Q: The target is a tyrosine-specific protein phosphatase domain-containing protein from Nitrospirota.

Target sequence: MHLINRRLLVGNAQDATNPPPQVGAVLMVAEEQNITVPSRVHYAKVPMKEFGEPTIQALAEAVAWIESHVGENRVLVCCRAGMGRSVSVIIAYLCCVERMAYADSLKLVLTRRPGGMPLPRLEEVIQGVQLARRIR

Starting minibinder: NMTMEEFFRELKRLAERGGRRERERAVKRLREFFGFSERDARDFFRFFKRHYREFRTPRAILREFFRRQ

Predicted complex (target, then binder):
């Protein structure tokens, strides 16, 4: 489990089952992971496939959920290994909500979570999410 | 900050020496550096020992390990 900034953490599925006391919200983005979390944390699952291009819908839903909780909670974003899907969701959040350039958000996340492997075509999908958020 | 290349050089040294101590050291380092679960760290080190010569970059090794999962 690694800290990305003051409000966001990234971890694996095991980290989600026993988050530290300062984590008040957990987002699972792995479709195949069925876990139990402590009742004290806000919990949601936005299913994403481990490989391949993320859908605009899934990424937008994950970003919106983080946005709605990050003001009052530290948010832990998890997938199976904490390397692909969770890293991709965090990059999307930084771009869409904190308005970071993609290159800057990628650099930040990979510095804090070494070995992170964003899903294919993530930058292009994020542009689709940014457009969808603006229209809605 | 240790680079992934520097870290994989350490893993290569542990793999080449072999033994139980080196395995437990590698598992601990993989958990710290990548945030792997204990199971993924053990599985990754086994995969790494067998395959690291087959790949040009550390990211290629990671990508193939997770693809096989």
């Amino acid at each position: 489990m690694h800290l990305i900034n003051r409000r966001l953490l990234v971890g694996n599925a095991q980290d989600a089952t026993n988050p530290p006391p300062q984590v008040g919200a957990v987002l699972m983005v792995a479709e195949e992971q069925n876990i139990t979390v402590p009742s004290r944390v806000h919990y949601a699952k936005v299913p994403m496939k481990e490989f391949g291009e993320p859908t605009i819908q899934a990424l937008a839903e994950a970003v919106a959920w983080i946005e709605s909780h990050v003001g009052e909670n530290r948010v832990l974003v998890c997938c199976r290994a904490g390397m692909g899907r969770s890293v991709s969701v965090i990059i999307a959040y930084l771009c869409c909500v904190e308005r970071m350039a993609y290159a800057d958000s990628l650099k930040l996340v990979l510095t804090r979570r070494p070995g992170g492997m964003p899903l294919p075509r993530l930058e292009e999908v994020i542009q689709g999410v940014q457009l969808a958020r603006r229209i809605r | 900050n240790m680079t992934m290349e520097e870290f994989f050089r350490e893993l290569k040294r542990l793999a080449e020496r072999g033994g139980r101590r080196e395995r437990e050291r590698a598992v601990k380092r993989l958990r710290e550096f990548f945030g792997f679960s204990e199971r993924d760290a053990r599985d990754f080190f086994r995969f790494f020992k067998r395959h690291y010569r087959e790949f040009r970059t550390p990211r290629a090794i990671l990508r193939e390990f997770f693809r096989r999962q």

A: All structures and binding changes here are computed predictions, not laboratory measurements.

Q: What happens to binding when the binder carries Ser37→Leu, Phe66→Asp and Gln69→Tyr?

A: Phe66, in binder helix 4, rests against target Arg80, Ala81, Met83 and Met117. In the binder's loops, Ser37 grazes target Asn12 and Gln14, and Gln69 meets target Arg80. Binding probably deteriorates sharply, and no reliable complex emerges. Placing a charge beside two methionines may be costly, but the three effects cannot be separated.

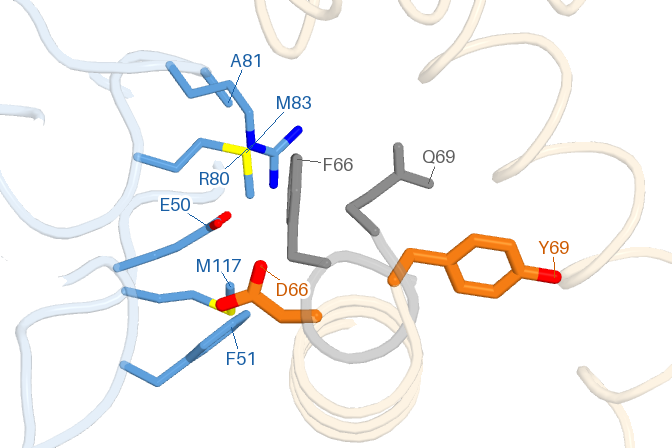
Phe66→Asp and Gln69→Tyr near target Arg80, Met83 and Met117, with old side chains gray, new ones orange and target residues blue. Dashes in these pictures mark polar contacts in a single prediction; the text goes by what most predictions agree on, which may be fewer bonds.

Q: Is Leu62→Phe bad news for binding?

A: This helix 4 leucine lies against target Met117. Yes, the prediction is much worse, with the binder's placement uncertain. A rigid aromatic ring may be too bulky here.

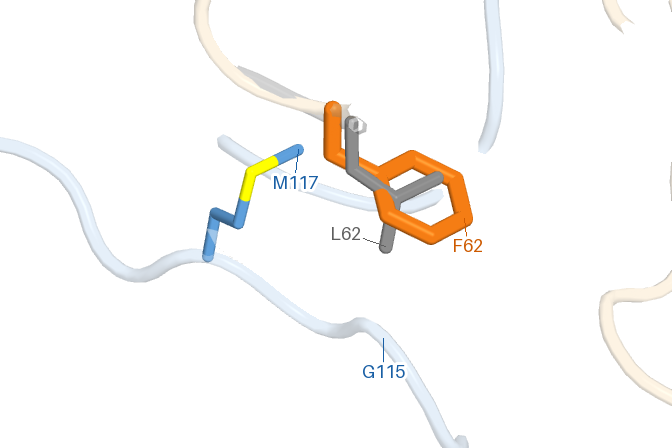
Leu62→Phe overlaid on the parent's pose, near target Gly115 and Met117.

Q: Any binding benefit from Asp40→Val, Arg59→Trp and Phe66→Tyr?

A: Asp40, in binder helix 3, brushes target Arg80 and Ala81. In helix 4, Arg59 hydrogen-bonds to the backbone of target Gly116, and Phe66 covers the target's methionine patch. None: the set is a major predicted liability, leaving no dependable docking. Losing the hydrogen bond or burying a hydroxyl could contribute, though neither is isolated.

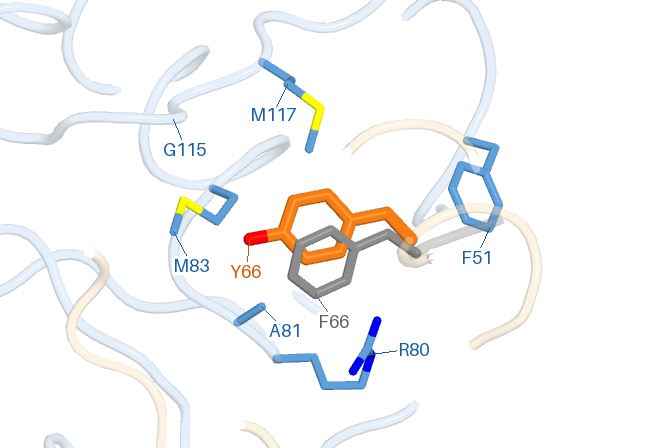
Phe66→Tyr overlaid on the parent's pose, near target Ala81, Met83 and Met117.

Q: With Glu32→Ile, is binding tightened or loosened?

A: Glu32, in binder helix 2, only just reaches target His2. Loosened, according to the prediction. Isoleucine makes the same faint contact, so the contacts don't explain the loss.

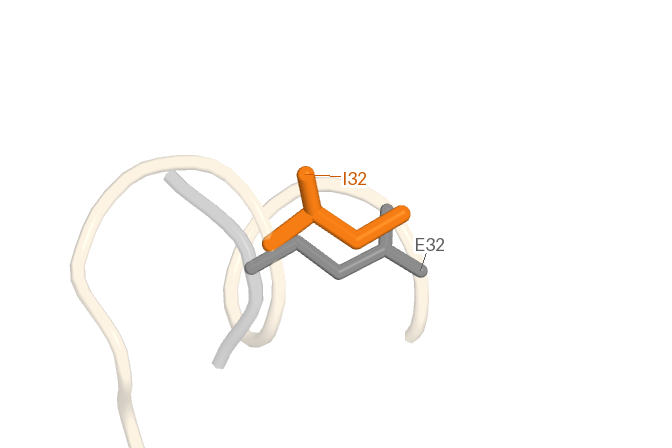
Glu32→Ile, with no target residue close enough to draw.

Q: Would Phe36→Tyr make the binder better?

A: This loop phenylalanine sits against target Met83. Probably not; it looks far worse, with no trustworthy bound arrangement. The added hydroxyl may be poorly accommodated in a nonpolar contact.

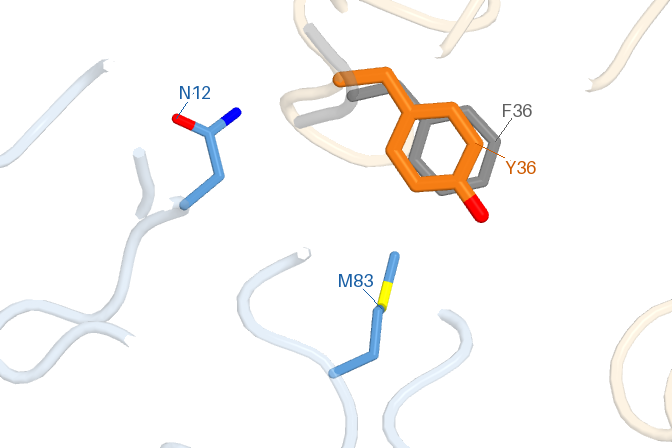
Phe36→Tyr overlaid on the parent's pose, near target Asn12 and Met83.

Q: What happens when the binder carries Arg63→Ala?

A: Arg63, in helix 4, skims target Met117. Binding probably deteriorates, and the docking becomes uncertain. So light a contact offers little explanation.

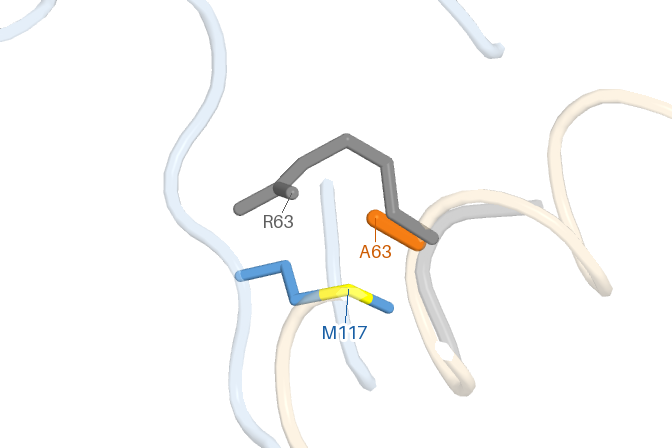
Arg63→Ala beside target Met117.

Q: Are Met4→Leu, Lys12→Glu and Ser37→Asp together bad news?

A: In binder helix 1, Met4 grazes target Gly115 and Lys12 has no lasting target contact. Binder Ser37 brushes target Asn12 and Gln14. No, they are very good news for predicted binding, and this variant becomes the parent.

The substituted positions keep much the same contacts. Elsewhere, this parent has a salt bridge from Asp40 to target Arg80 and a backbone hydrogen bond from Glu32 to target His2. A less positive binder may suit this arginine-bearing site, but no single substitution can take the credit here.

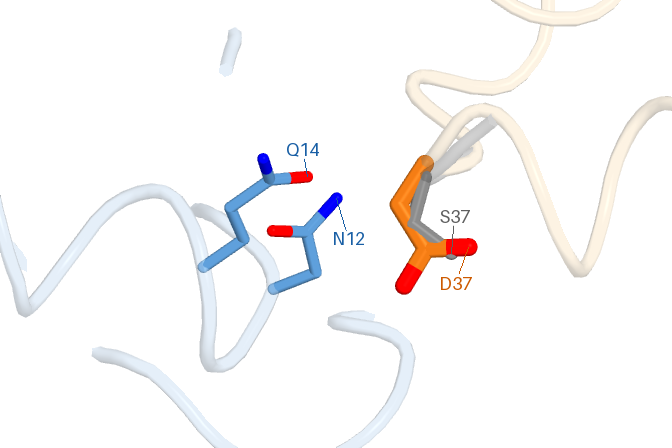
Ser37→Asp beside target Asn12 and Gln14.

Q: Any benefit from Asp37→Gln?

A: The parent's Asp37 lightly touches target Asn12 and Gln14. None; it is a large predicted liability. Glutamine packs against and hydrogen-bonds to target Gln14, and binder Phe66 gains contact with target Arg80. However, the binder loses Glu32's hydrogen bond and Asp40's salt bridge, which may outweigh those gains.

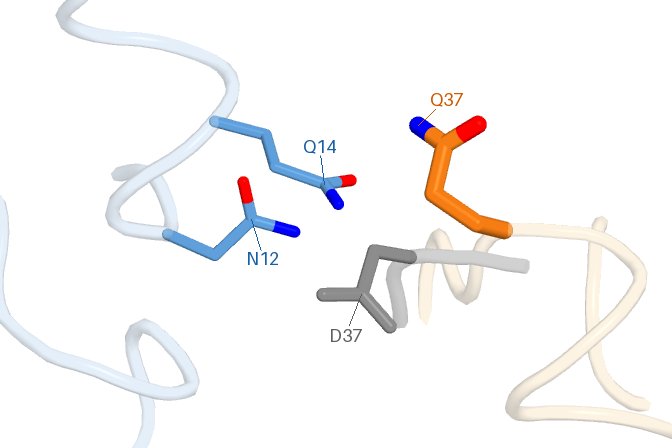
Asp37→Gln beside target Asn12 and Gln14.

Q: Does Phe34→Leu tighten or loosen binding?

A: Phe34, in binder helix 2, presses against target Met83, Pro114 and Gly115. Binding is predicted to tighten, and this variant becomes the parent. Leucine keeps only the Pro114 packing, while binder Asp37 settles against target Gln14. A smaller hydrophobic side chain may let the neighboring loop sit better.

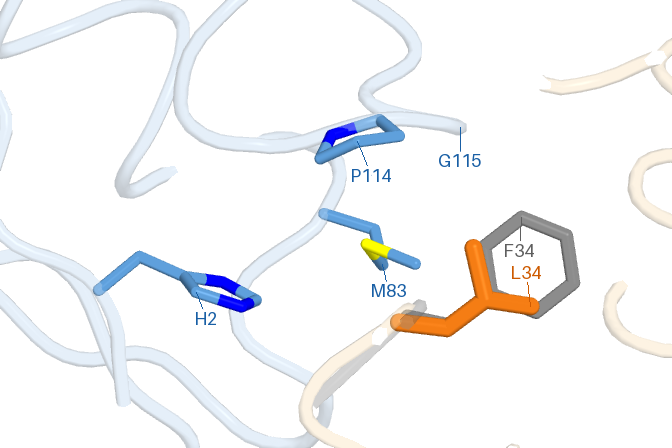
Phe34→Leu near target Met83, Pro114 and Gly115.

Q: Would Leu34→Ser make the binder better?

A: Leu34 rests on target Pro114. Probably not; it looks much worse, without a convincing complex. Serine is likely too small and polar to cover the proline ring.

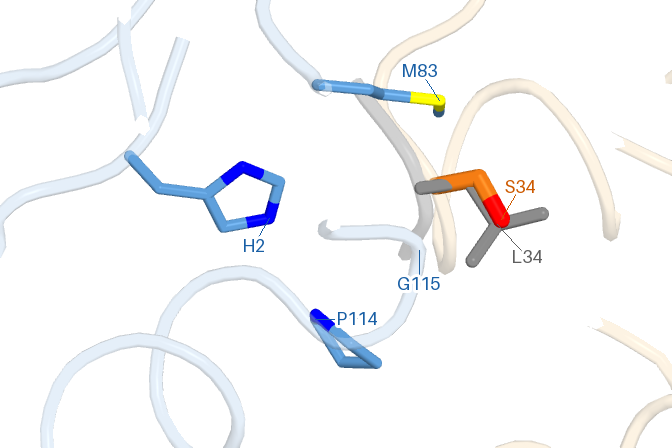
Leu34→Ser near target Met83, Pro114 and Gly115.

Q: What happens to binding with Phe33→Ser, Leu34→Ile and Phe36→Ala?

A: Phe33 and Leu34 in binder helix 2 share target Pro114, while binder Phe36 meets target Met83. Binding probably deteriorates greatly, and the placement is unreliable. Removing two rings plausibly strips away hydrophobic packing; isoleucine's own effect is unknown.

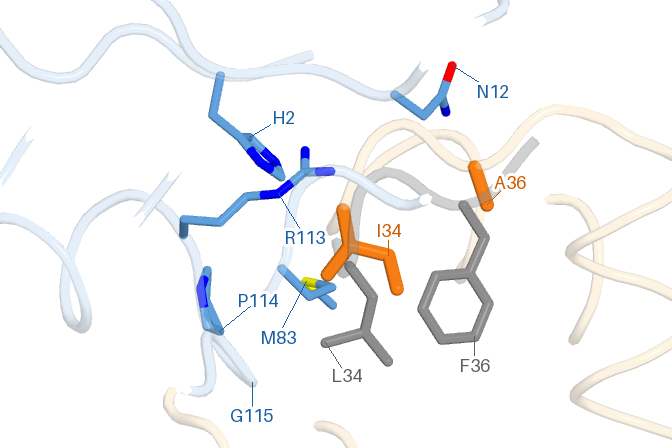
Leu34→Ile and Phe36→Ala overlaid on the parent's pose, near target Met83 and Pro114.

Q: Is combining Leu4→Tyr, Leu34→Met and Arg63→Asp bad news?

A: Binder Leu4 grazes target Pro114 and Gly115, Leu34 leans on that proline, and Arg63 skims target Met117. Yes, predicted binding falls steeply, with no clear docking. Since alanine at position 63 also hurts, losing arginine may contribute, but the blame cannot be apportioned.

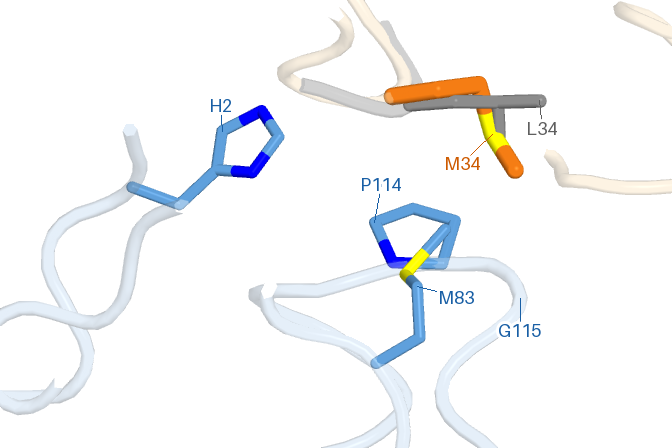
Leu34→Met overlaid on the parent's pose, near target Met83, Pro114 and Gly115.

Q: Any binding benefit from Arg59→Thr?

A: Binder Arg59 hydrogen-bonds to the backbone of target Gly116. None; it is a predicted liability. Threonine contacts target Met117 instead, and is probably too short to keep the hydrogen bond.

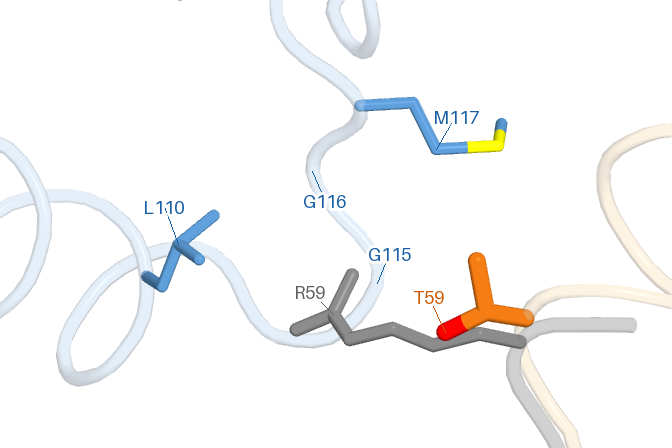
Arg59→Thr near target Leu110, Gly116 and Met117.

Q: With Asp37→Ser, is binding tightened or loosened?

A: Binder Asp37 lies against target Gln14. Loosened, as modelled. The restored serine only brushes target Asn12 and Gln14. Binder Gln69 gains contact with target Arg80, but Asp40's salt bridge disappears, as does a backbone hydrogen bond from binder Gly35 to target Arg113. Aspartate thus outperforms both neutral alternatives tried alone, perhaps because its short, charged side chain helps position the loop.

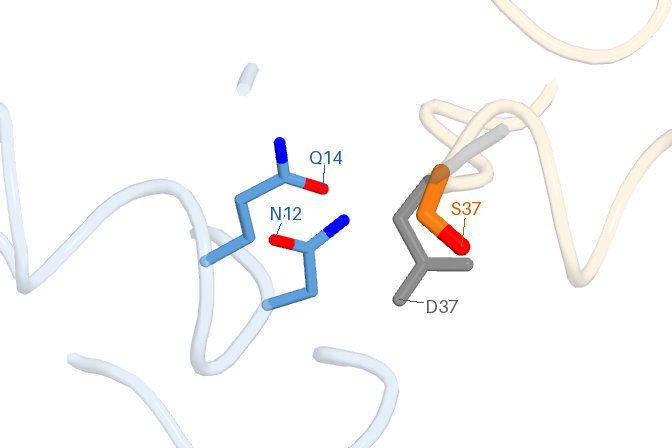
Asp37→Ser beside target Asn12 and Gln14.

Q: Would Glu32→Asp, Phe33→Val and Asp40→Lys improve the binder?

A: Glu32's backbone bonds to target His2, Phe33 covers target Pro114, and Asp40 pairs with target Arg80. Probably not; it looks far worse, with no reliable bound position. Lysine could repel that arginine and valine could reduce packing, though neither is examined alone.

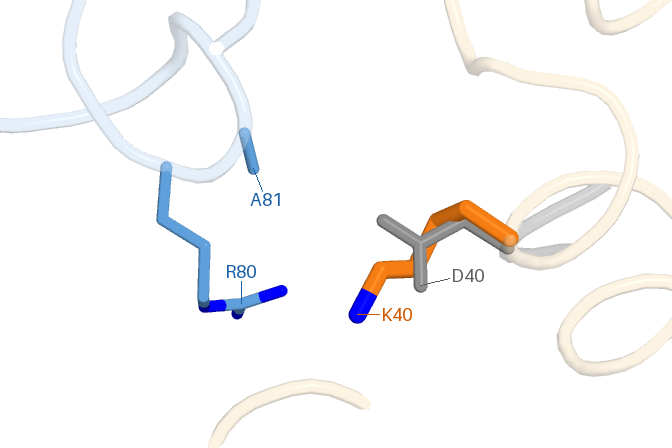
Asp40→Lys overlaid on the parent's pose, near target Arg80 and Ala81.

Q: What happens when the binder carries Gly35→Tyr?

A: This loop glycine makes backbone hydrogen bonds to target Asn12 and Arg113. Binding probably deteriorates sharply. Tyrosine trades those bonds for packing against target His2. Binder Leu34, Arg59 and Leu62 gain contacts with target Arg113, Met117 and Met83, respectively, but the binder loses Glu32's hydrogen bond and the packing of Leu34 and Asp37. Glycine likely permits a close-fitting turn that tyrosine disturbs.

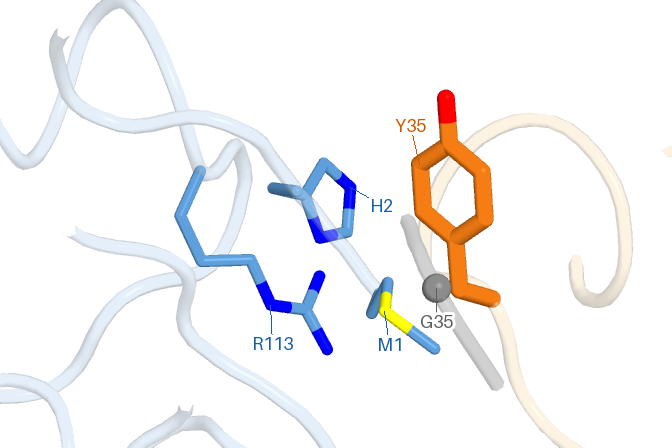
Gly35→Tyr near target Met1, His2 and Arg113.

Q: Is Met2→Gln bad news for binding?

A: Met2, in the binder's opening loop, has no persistent target contact. No, the prediction is about level, and the parent is kept. Glutamine makes no lasting contact either. Binder Asp37 stops packing against target Gln14, suggesting that this contact alone does not explain aspartate's value.

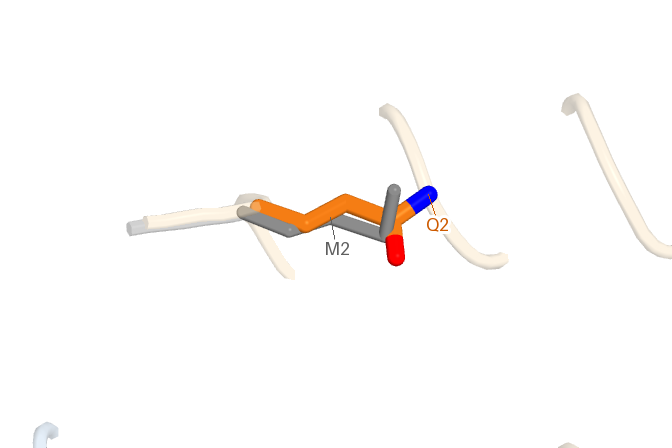
Met2→Gln, with no target residue close enough to draw.

Q: Which design comes out best overall?

A: The one carrying Met4→Leu, Lys12→Glu, Phe34→Leu and Ser37→Asp. It has a confidently modelled interface and is predicted to bind far better than the starting design.

Its sequence: NMTLEEFFRELERLAERGGRRERERAVKRLREFLGFDERDARDFFRFFKRHYREFRTPRAILREFFRRQ

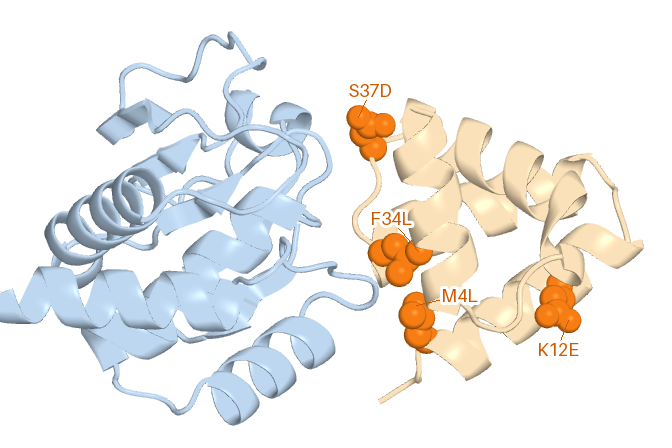
The whole final complex, with the target pale blue, the binder pale orange and side chains that differ from the start as orange spheres.

Q: What does this target want from a binder?

A: The predictions favor hydrophobic cover for the target's loops: binder Phe33 and Leu34 on target Pro114, binder Phe36 on target Met83, and binder Phe66 on target Ala81, Met83 and Met117. At binder position 34, medium-sized leucine does better than phenylalanine or serine.

Around that patch, they favor Gly35 in the binder for backbone bonds to target Asn12 and Arg113, Asp37 beside target Gln14, Asp40 paired with target Arg80, and a long hydrogen-bond donor, Arg59, reaching target Gly116. They also favor keeping binder Glu32 and Arg63, for less clear reasons.

They disfavor tyrosine at binder positions 35 and 36, phenylalanine at 62, and the combinations that replace Phe33 or Phe66. Extra contacts are no guarantee of improvement: those gained while the existing backbone hydrogen bonds or salt bridge are lost come with weaker predicted binding.